The starting design was a 124-residue nanobody for which no reliable placement could be found on its target, the ethanolamine utilization protein EutQ. All structures and outcomes described here were computed, not measured, and real binding may differ.

Target sequence: MTGVTVTKPSYSAAEDRDFGPAKIEHRTAGTALSKLGTYFMVFQEDFYSDPWQLQYEESIFVIKGQLRIREGDKVTVGDPGDLVVLPKGVIVEYGGDIGTEVVLSITPVNWRDEI

Starting nanobody: QVQLVESGGGLVQAGGSLRLSCAASRRILSTIVVAWFRQAPGKEREFVAKIVWNIDMATYGDSVKGRFTISRDKGKNTVYLQMDSLKPEDTAVYYCAAREPGYGKDHEEYYIYWGQGTQVTVSS

The two are predicted to dock like this:
Amino acid sequence: MTGVTVTKPSYSAAEDRDFGPAKIEHRTAGTALSKLGTYFMVFQEDFYSDPWQLQYEESIFVIKGQLRIREGDKVTVGDPGDLVVLPKGVIVEYGGDIGTEVVLSITPVNWRDEI
Amino acid sequence: QVQLVESGGGLVQAGGSLRLSCAASRRILSTIVVAWFRQAPGKEREFVAKIVWNIDMATYGDSVKGRFTISRDKGKNTVYLQMDSLKPEDTAVYYCAAREPGYGKDHEEYYIYWGQGTQVTVSS
Repeated sequence: MTGVTVTKPSYSAAEDRDFGPAKIEHRTAGTALSKLGTYFMVFQEDFYSDPWQLQYEESIFVIKGQLRIREGDKVTVGDPGDLVVLPKGVIVEYGGDIGTEVVLSITPVNWRDEI
Repeated sequence: QVQLVESGGGLVQAGGSLRLSCAASRRILSTIVVAWFRQAPGKEREFVAKIVWNIDMATYGDSVKGRFTISRDKGKNTVYLQMDSLKPEDTAVYYCAAREPGYGKDHEEYYIYWGQGTQVTVSS
């Protein structure tokens, strides 16, 4: 696939997976993008993910609800319209109110190949 | 496929200590969570402790907090469970298990790889 394309939302069982309290969809999978990956997340439960050290840079735009990013004792809150930015190397836990929706992008999307 | 092998179980007096080992048959990916579960006779499998491999970050079940310590040795591809101040209620088969990171839940259903278990018996 080349040029400008559109990906449509799809909650097919083949592409959706759990990430901590949320379902996550890799919305740029199978596109021509080689560095940037964009994912949509919907929070379905009220708990924090495992602590995770980012192997990439990440930005998270909050569509609705409330996102909470925990770094040890510190919690950063994202409300609708906010952009939460996460540098490579930070250790965070992902949480949010049930029903929270976010769109996030990471680079490089192929980070698993580099670790 | 990762194969997990537990060792270090045995019989110990109450108040004593044991150290369990969980060796992986192949190099563990840097992005993995390793946990210990235990199952006493007639009971469901219970979460004991987990470690997020690449950041060496541990979480403990309430019943063992302060008495047990989970750790890892990257060079030996091994996770340890140091069990101190053992009580008869710690008697169980202890299982090593592994999963991908991110889930944040301590339920056995999220763990994909399992060892065959090692028996720990604590006598009074």

Residues are numbered sequentially along each chain, not by an antibody scheme. Every mutation was in the binder, and each variant was built on and compared with the template, the best design up to that point.

The first variant combined S to N at position 30, in CDR1, with M to I at position 57, in CDR2. Neither original residue had assignable contacts. Modelled against the target, the variant showed a gain in affinity and became the template. I57 rested on target P51, while N30 found no consistent partner. A branched hydrophobic side chain against the proline ring may have helped settle the binder, although the mutations were not separated.

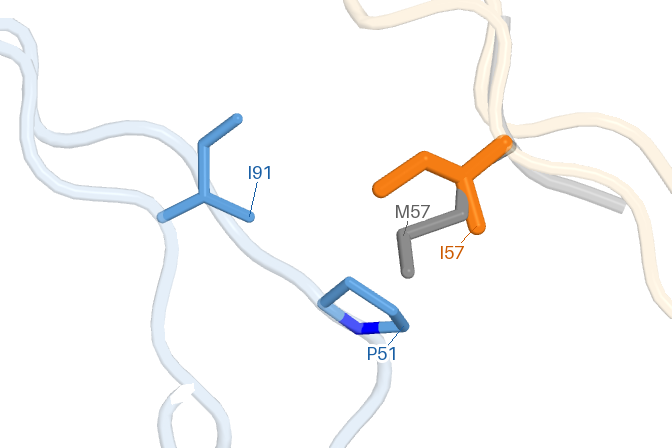
M to I at position 57 with target P51 and I91, showing the old side chain in gray, the new one in orange and target residues in blue. Throughout, dashed lines are the polar contacts of just the one model drawn; a bond that most other predictions lack is treated as absent in the text.

In CDR3, Y to N at position 103 was paired with K to T at position 105. Y103 had touched target D18 and hydrogen-bonded through its backbone to target D50, while K105 had formed a salt bridge with target E45 and lain against target F47. Predicted affinity went down sharply, and the binder no longer had a defined placement. Losing an aromatic ring and a complementary charge together probably deprived the loop of its anchorage.

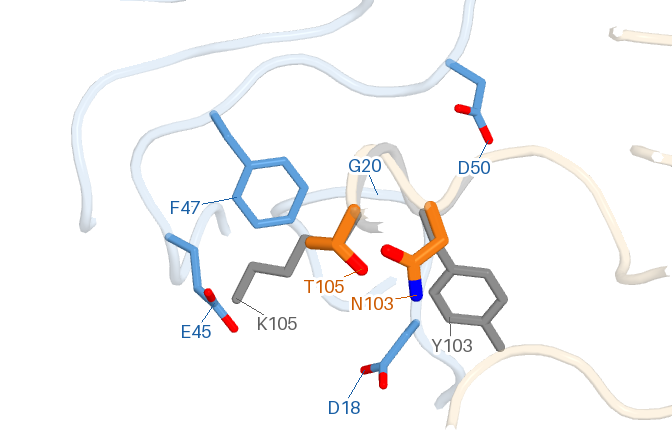
Y to N at position 103 and K to T at position 105, with target D18, E45, F47 and D50.

Next came I to T at position 55, in CDR2, and R to H at position 99, in CDR3. I55 had contacted target P51, Q53 and I91, and R99 had paired with target D50. With these mutations applied, binding was predicted to be reduced, and the docking became uncertain. Threonine offers less nonpolar surface, and histidine is shorter than arginine and mostly uncharged, so either could have contributed.

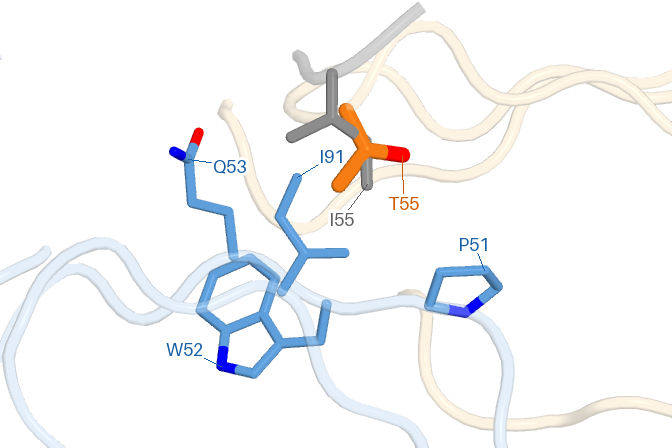
I to T at position 55, with target P51, W52, Q53 and I91.

G to N at position 104 was tested with I to K at position 112, both in CDR3. The G104 backbone had hydrogen-bonded to target D50, whereas I112 had no lasting contact. Modelled binding deteriorated versus the template. The variant could not be placed with confidence, leaving no contacts to explain the loss.

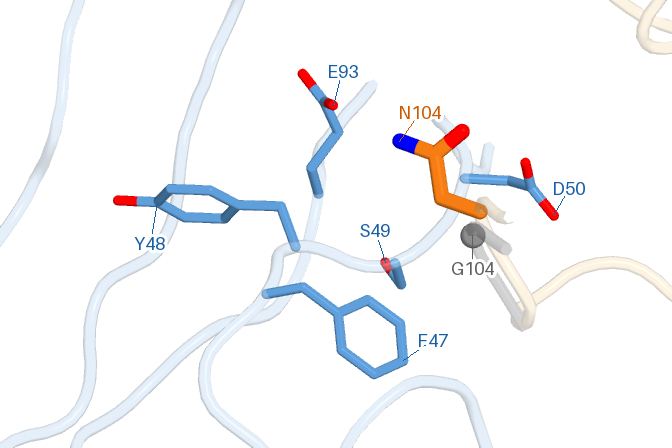
G to N at position 104, with target F47, Y48, S49, D50 and E93.

In CDR1, R to Y at position 27 accompanied T to H at position 31. R27 had no regular partner, and T31 had lain against target W52 and W111. The computed result was essentially no change in affinity, and the template was kept. Y27 remained unengaged, while H31 touched target W52 and I115. Exchanging one nonpolar neighbour for another appeared to be an even trade.

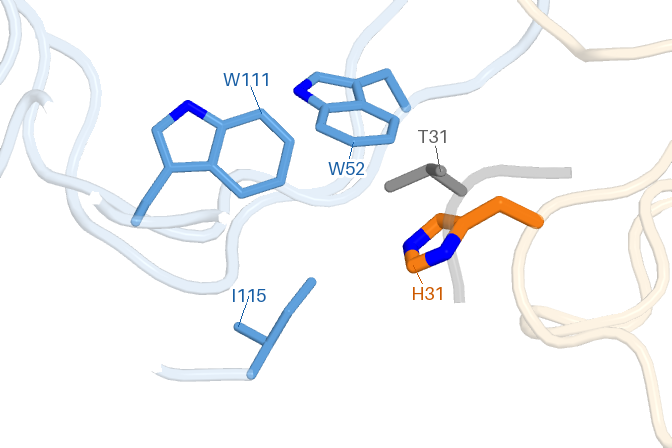
T to H at position 31, with target W52, W111 and I115.

R to N at position 27, which lacked a partner, was then combined with R to K at position 99, which bridged to target D50. Predicted affinity stayed about the same, and neither mutation was retained. K99 preserved the salt bridge and N27 stayed free. Elsewhere, binder T31 reached target I115, binder E100 paired with target R112 and binder Y110 met target D18, while binder Y103 lost its contacts with target D18 and D50. These shifts may have offset one another.

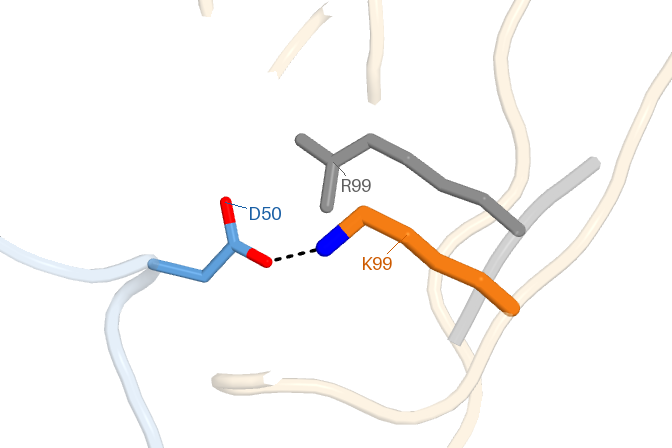
R to K at position 99, with target D50.

P to I at position 101 altered a CDR3 residue that had rested on target W52. With this single mutation, binding was expected to be enhanced, and the variant became the template. I101 contacted both D50 and W52 of the target, and binder V52 now met target P51. A larger hydrophobic side chain, on a backbone freed from the proline ring, probably fitted better beside the tryptophan.

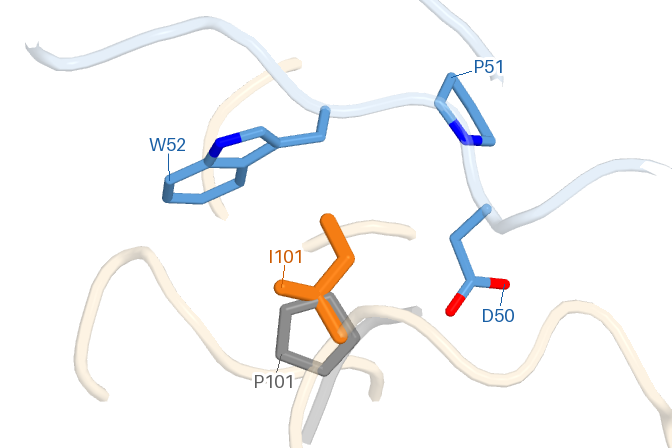
P to I at position 101, with target D50, P51 and W52.

N to L at position 54, in CDR2, was introduced with G to N at position 104. N54 had hydrogen-bonded to target Q53, and the G104 backbone to target D50. Computed binding improved over the template, and both mutations were carried forward. L54 lay against target W52 and Q55, and binder I55 also reached that tryptophan. N104 ran along the target loop from F47 to D50, hydrogen-bonding to the backbone of Y48. Leucine plausibly suited the aromatic surface and asparagine the exposed backbone, but the earlier loss with N104 suggested that its value depended on context.

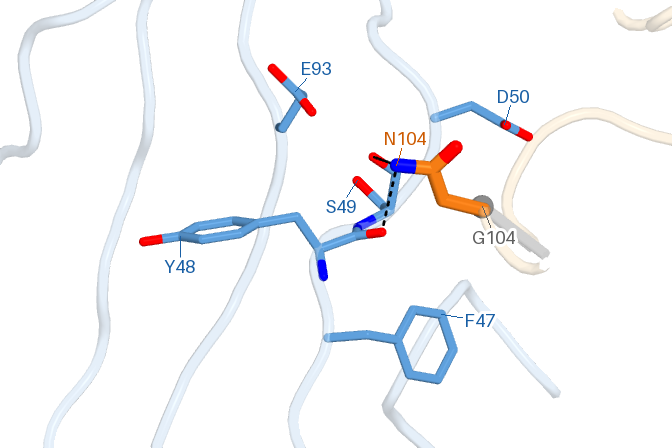
G to N at position 104, with target F47 through D50 and E93.

D to G at position 56, in CDR2, came with K to R at position 105. D56 had no persistent contact, while K105 had engaged target E45 and F47. Modelled against the target, the variant showed no appreciable change in affinity and was set aside. G56 remained unengaged and R105 reproduced both lysine contacts, although binder I55 slipped off target W52. Either long, positive side chain seemed adequate at position 105.

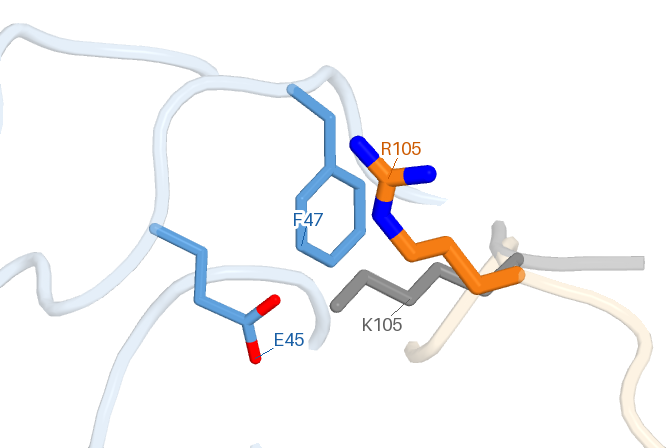
K to R at position 105, with target E45 and F47.

The next variant carried I to Y at position 55 and Y to F at position 103. I55 had covered target P51, W52 and Q53, and the Y103 backbone had bonded to target D50. Predicted affinity fell steeply. Y55 touched target W52 and Q53 and hydrogen-bonded to the backbone of target P51 and W52. F103 sat among target F19, P21, M41, S49 and Y94, with a backbone bond to target G20. Meanwhile, binder V52 left target P51, and binder N104 lost target F47 and its bond to target Y48. The new contacts may have come at the expense of a better overall fit.

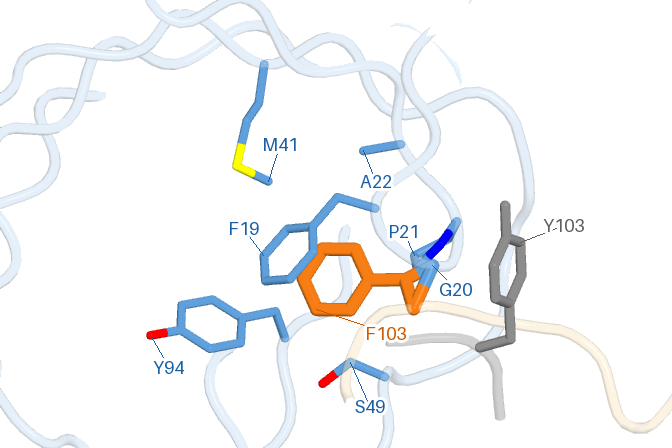
Y to F at position 103, with target F19, G20, P21, M41, S49 and Y94.

R to K at position 99 was then made alone, again at the salt bridge to target D50. With it applied, binding was predicted to be reduced. K99 kept the bridge, but binder Y103 gained contacts with target G20 and P21. Binder N104 lost target F47 and bonded to the backbone of target Y48 through its own backbone instead of its side chain. Arginine may therefore have supported this template's loop geometry in a way that charge alone did not.

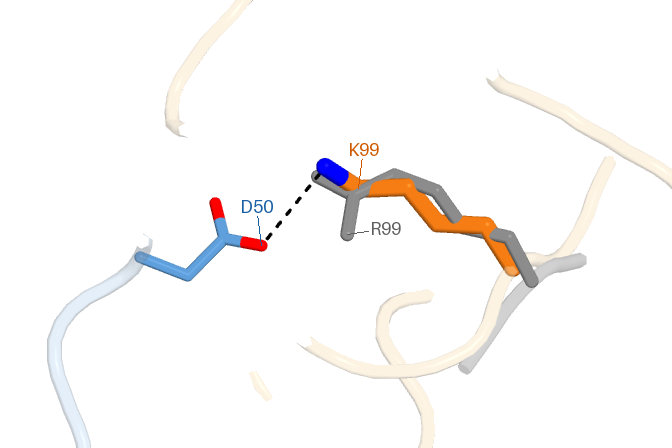
R to K at position 99, shown with target D50.

R to K at position 99 was also combined with K to D at position 105. R99 had paired with target D50, and K105 with target E45 beside F47. Modelled binding deteriorated versus the template. K99 retained its bridge, but D105 only grazed target F47, and binder N104 lost its bond to target Y48. Aspartate cannot form a salt bridge with glutamate, though its share of the loss was unclear because K99 alone had also been unfavorable.

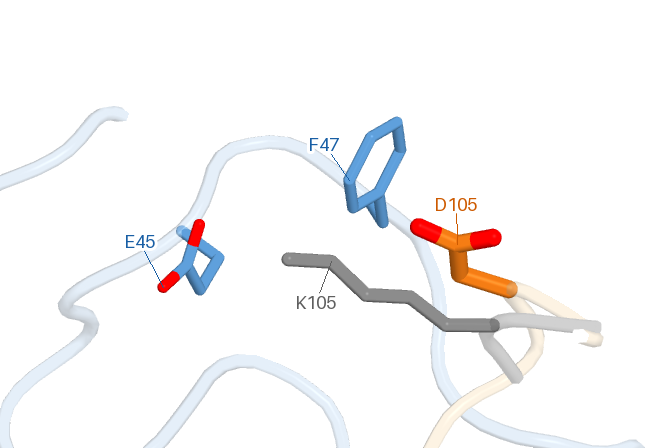
K to D at position 105, with target E45 and F47.

R to Q at position 99 was paired with N to R at position 104. R99 had bridged to target D50, and N104 had followed target F47 through D50, bonding to the Y48 backbone. The computed result was a large loss in affinity. Q99 made no stable contact. R104 formed salt bridges with target D50 and E93 and bonded to the backbone of target S49, but lay near the positive target R70. Binder G102 also lost its backbone-to-backbone bond with target D50. Supplying the charge from another position apparently could not replace the original arrangement.

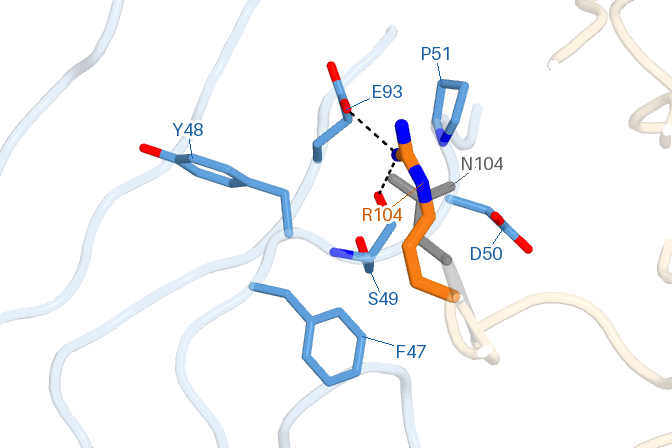
N to R at position 104, with target F47, Y48, S49, D50 and E93.

I to N at position 28, in CDR1, was tested with I to K at position 112. Neither isoleucine had consistently touched the target. Predicted affinity went up, and the variant became the template. N28 hydrogen-bonded to the backbone of target I115, the last residue of that chain, while K112 stayed unengaged. The added polar contact offered a plausible explanation, although an indirect effect of K112 could not be excluded.

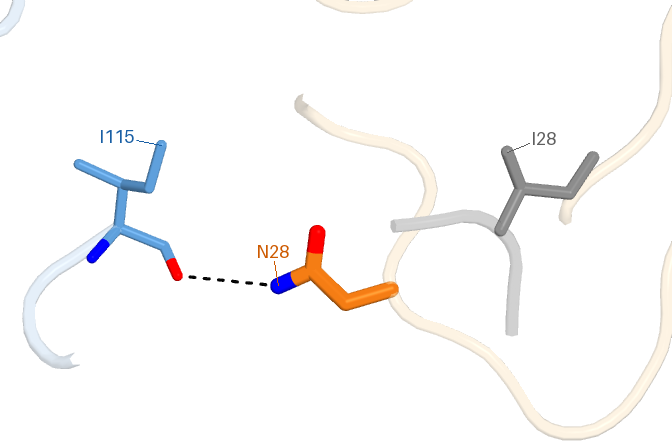
I to N at position 28, with target I115.

T to Y at position 31 accompanied I to N at position 101. T31 had rested on target W111, and I101 on target D50 and W52. With both applied, binding was expected to be greatly reduced. Y31 spread across target W52, W111, R112 and I115. N101 kept target D50 and bonded to the backbone of target P51, but lost W52. Removing hydrophobic cover from that tryptophan was a likely cost, and the bulky tyrosine may also have interfered.

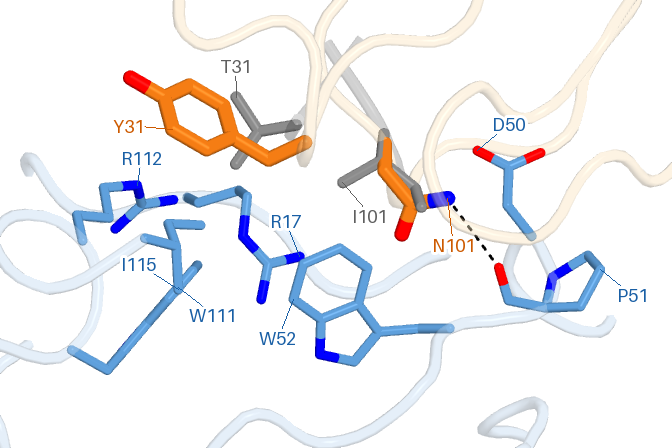
T to Y at position 31 and I to N at position 101, with target D50, P51, W52, W111, R112 and I115.

K to R at position 105 was made alone, where lysine had contacted target E45 and F47. Computed binding held steady versus the template, which was retained. R105 kept both the salt bridge and the aromatic contact, supporting the view that the two basic residues were interchangeable here.

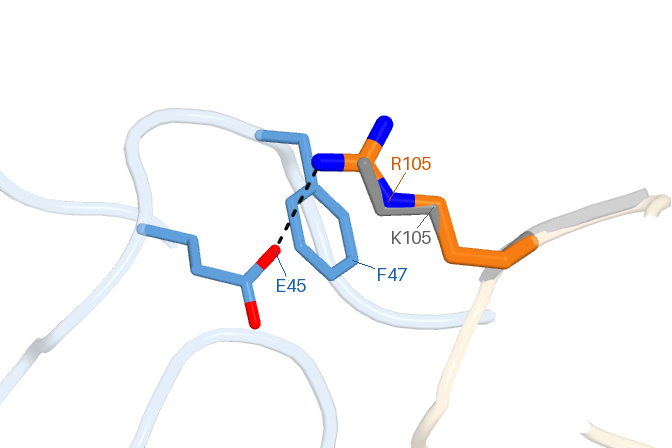
K to R at position 105, shown with target E45 and F47.

N to T at position 30 changed a residue that by now leaned on target I115. Modelled against the target, the variant showed little or no change in affinity and was not adopted. T30 made the same contact, while binder I55 exchanged target W52 for I91. Either small polar side chain apparently sufficed.

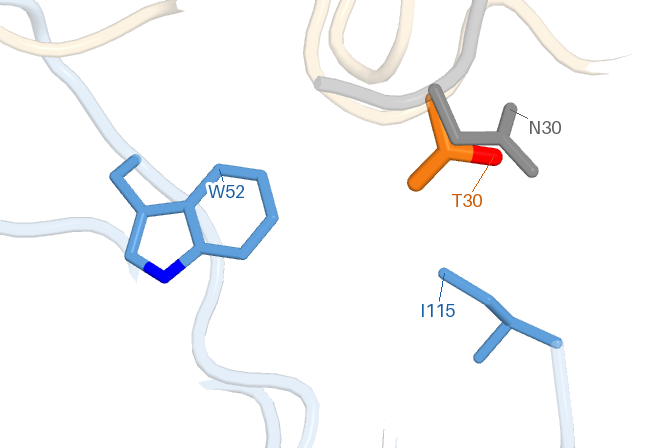
N to T at position 30, with target W52 and I115.

In CDR3, G to S at position 102 was combined with K to N at position 105. G102 had made backbone hydrogen bonds with target G20 and D50, and K105 had engaged target E45 and F47. Predicted affinity went down. S102 touched target F19 and bonded to target D18 and D50, but the backbone-to-backbone pairing was gone. N105 kept only a hydrogen bond to target E45. Binder Y103 moved from target E45 and F47 to M41 and Y94, and binder D106 approached the similarly charged target D50. Both a rearranged loop and the missing salt bridge could have contributed.

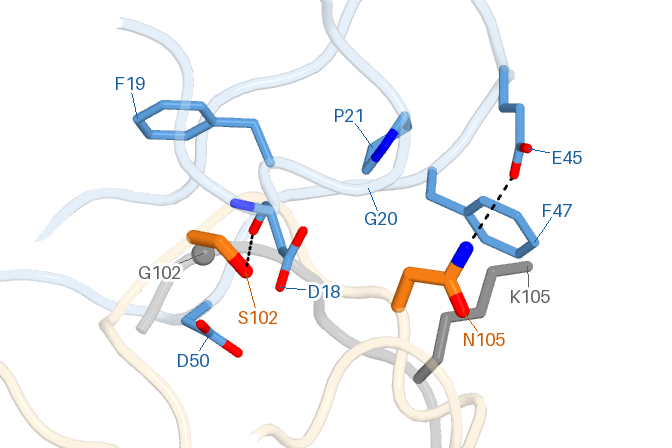
G to S at position 102 and K to N at position 105, with target D18, F19, G20, E45, F47 and D50.

The best design overall carried the new residues N28, N30, L54, I57, I101, N104 and K112. It was predicted to bind far better than the starting nanobody, with moderate confidence in the modelled interface.

Final nanobody: QVQLVESGGGLVQAGGSLRLSCAASRRNLNTIVVAWFRQAPGKEREFVAKIVWLIDIATYGDSVKGRFTISRDKGKNTVYLQMDSLKPEDTAVYYCAAREIGYNKDHEEYYKYWGQGTQVTVSS

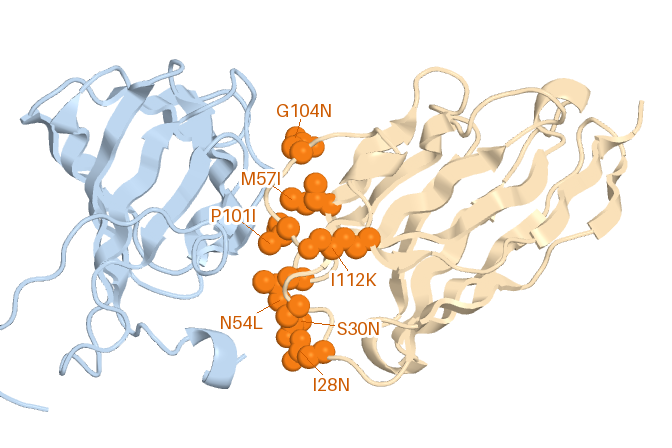
The final complex, with the target in pale blue, the binder in pale orange and side chains that differ from the start as orange spheres.

Overall, the predictions favored a binder that matched the target stretch from E45 to Q55 in both charge and shape. The acidic residues were best served by arginine at binder position 99, facing target D50, and lysine or arginine at 105, facing target E45 and F47. Between them, binder G102 paired with the target backbone, Y103 met target E45 and F47, and N104 bonded to target Y48. Around target P51 and W52, the preferred side chains were aliphatic, at binder positions 52, 54, 55, 57 and 101, with only I101 isolated as a gain. Small polar residues at binder positions 28, 30 and 31 suited the target's end, around W111 and I115.

The predictions disfavored variants that removed the positive charge at 99 or 105, placed polar residues at 55 or 101, or replaced G102 or Y103, although this evidence came from paired mutations. Extra contacts from bulky residues were no guarantee of better predicted binding when established hydrogen bonds and hydrophobic packing were lost alongside them.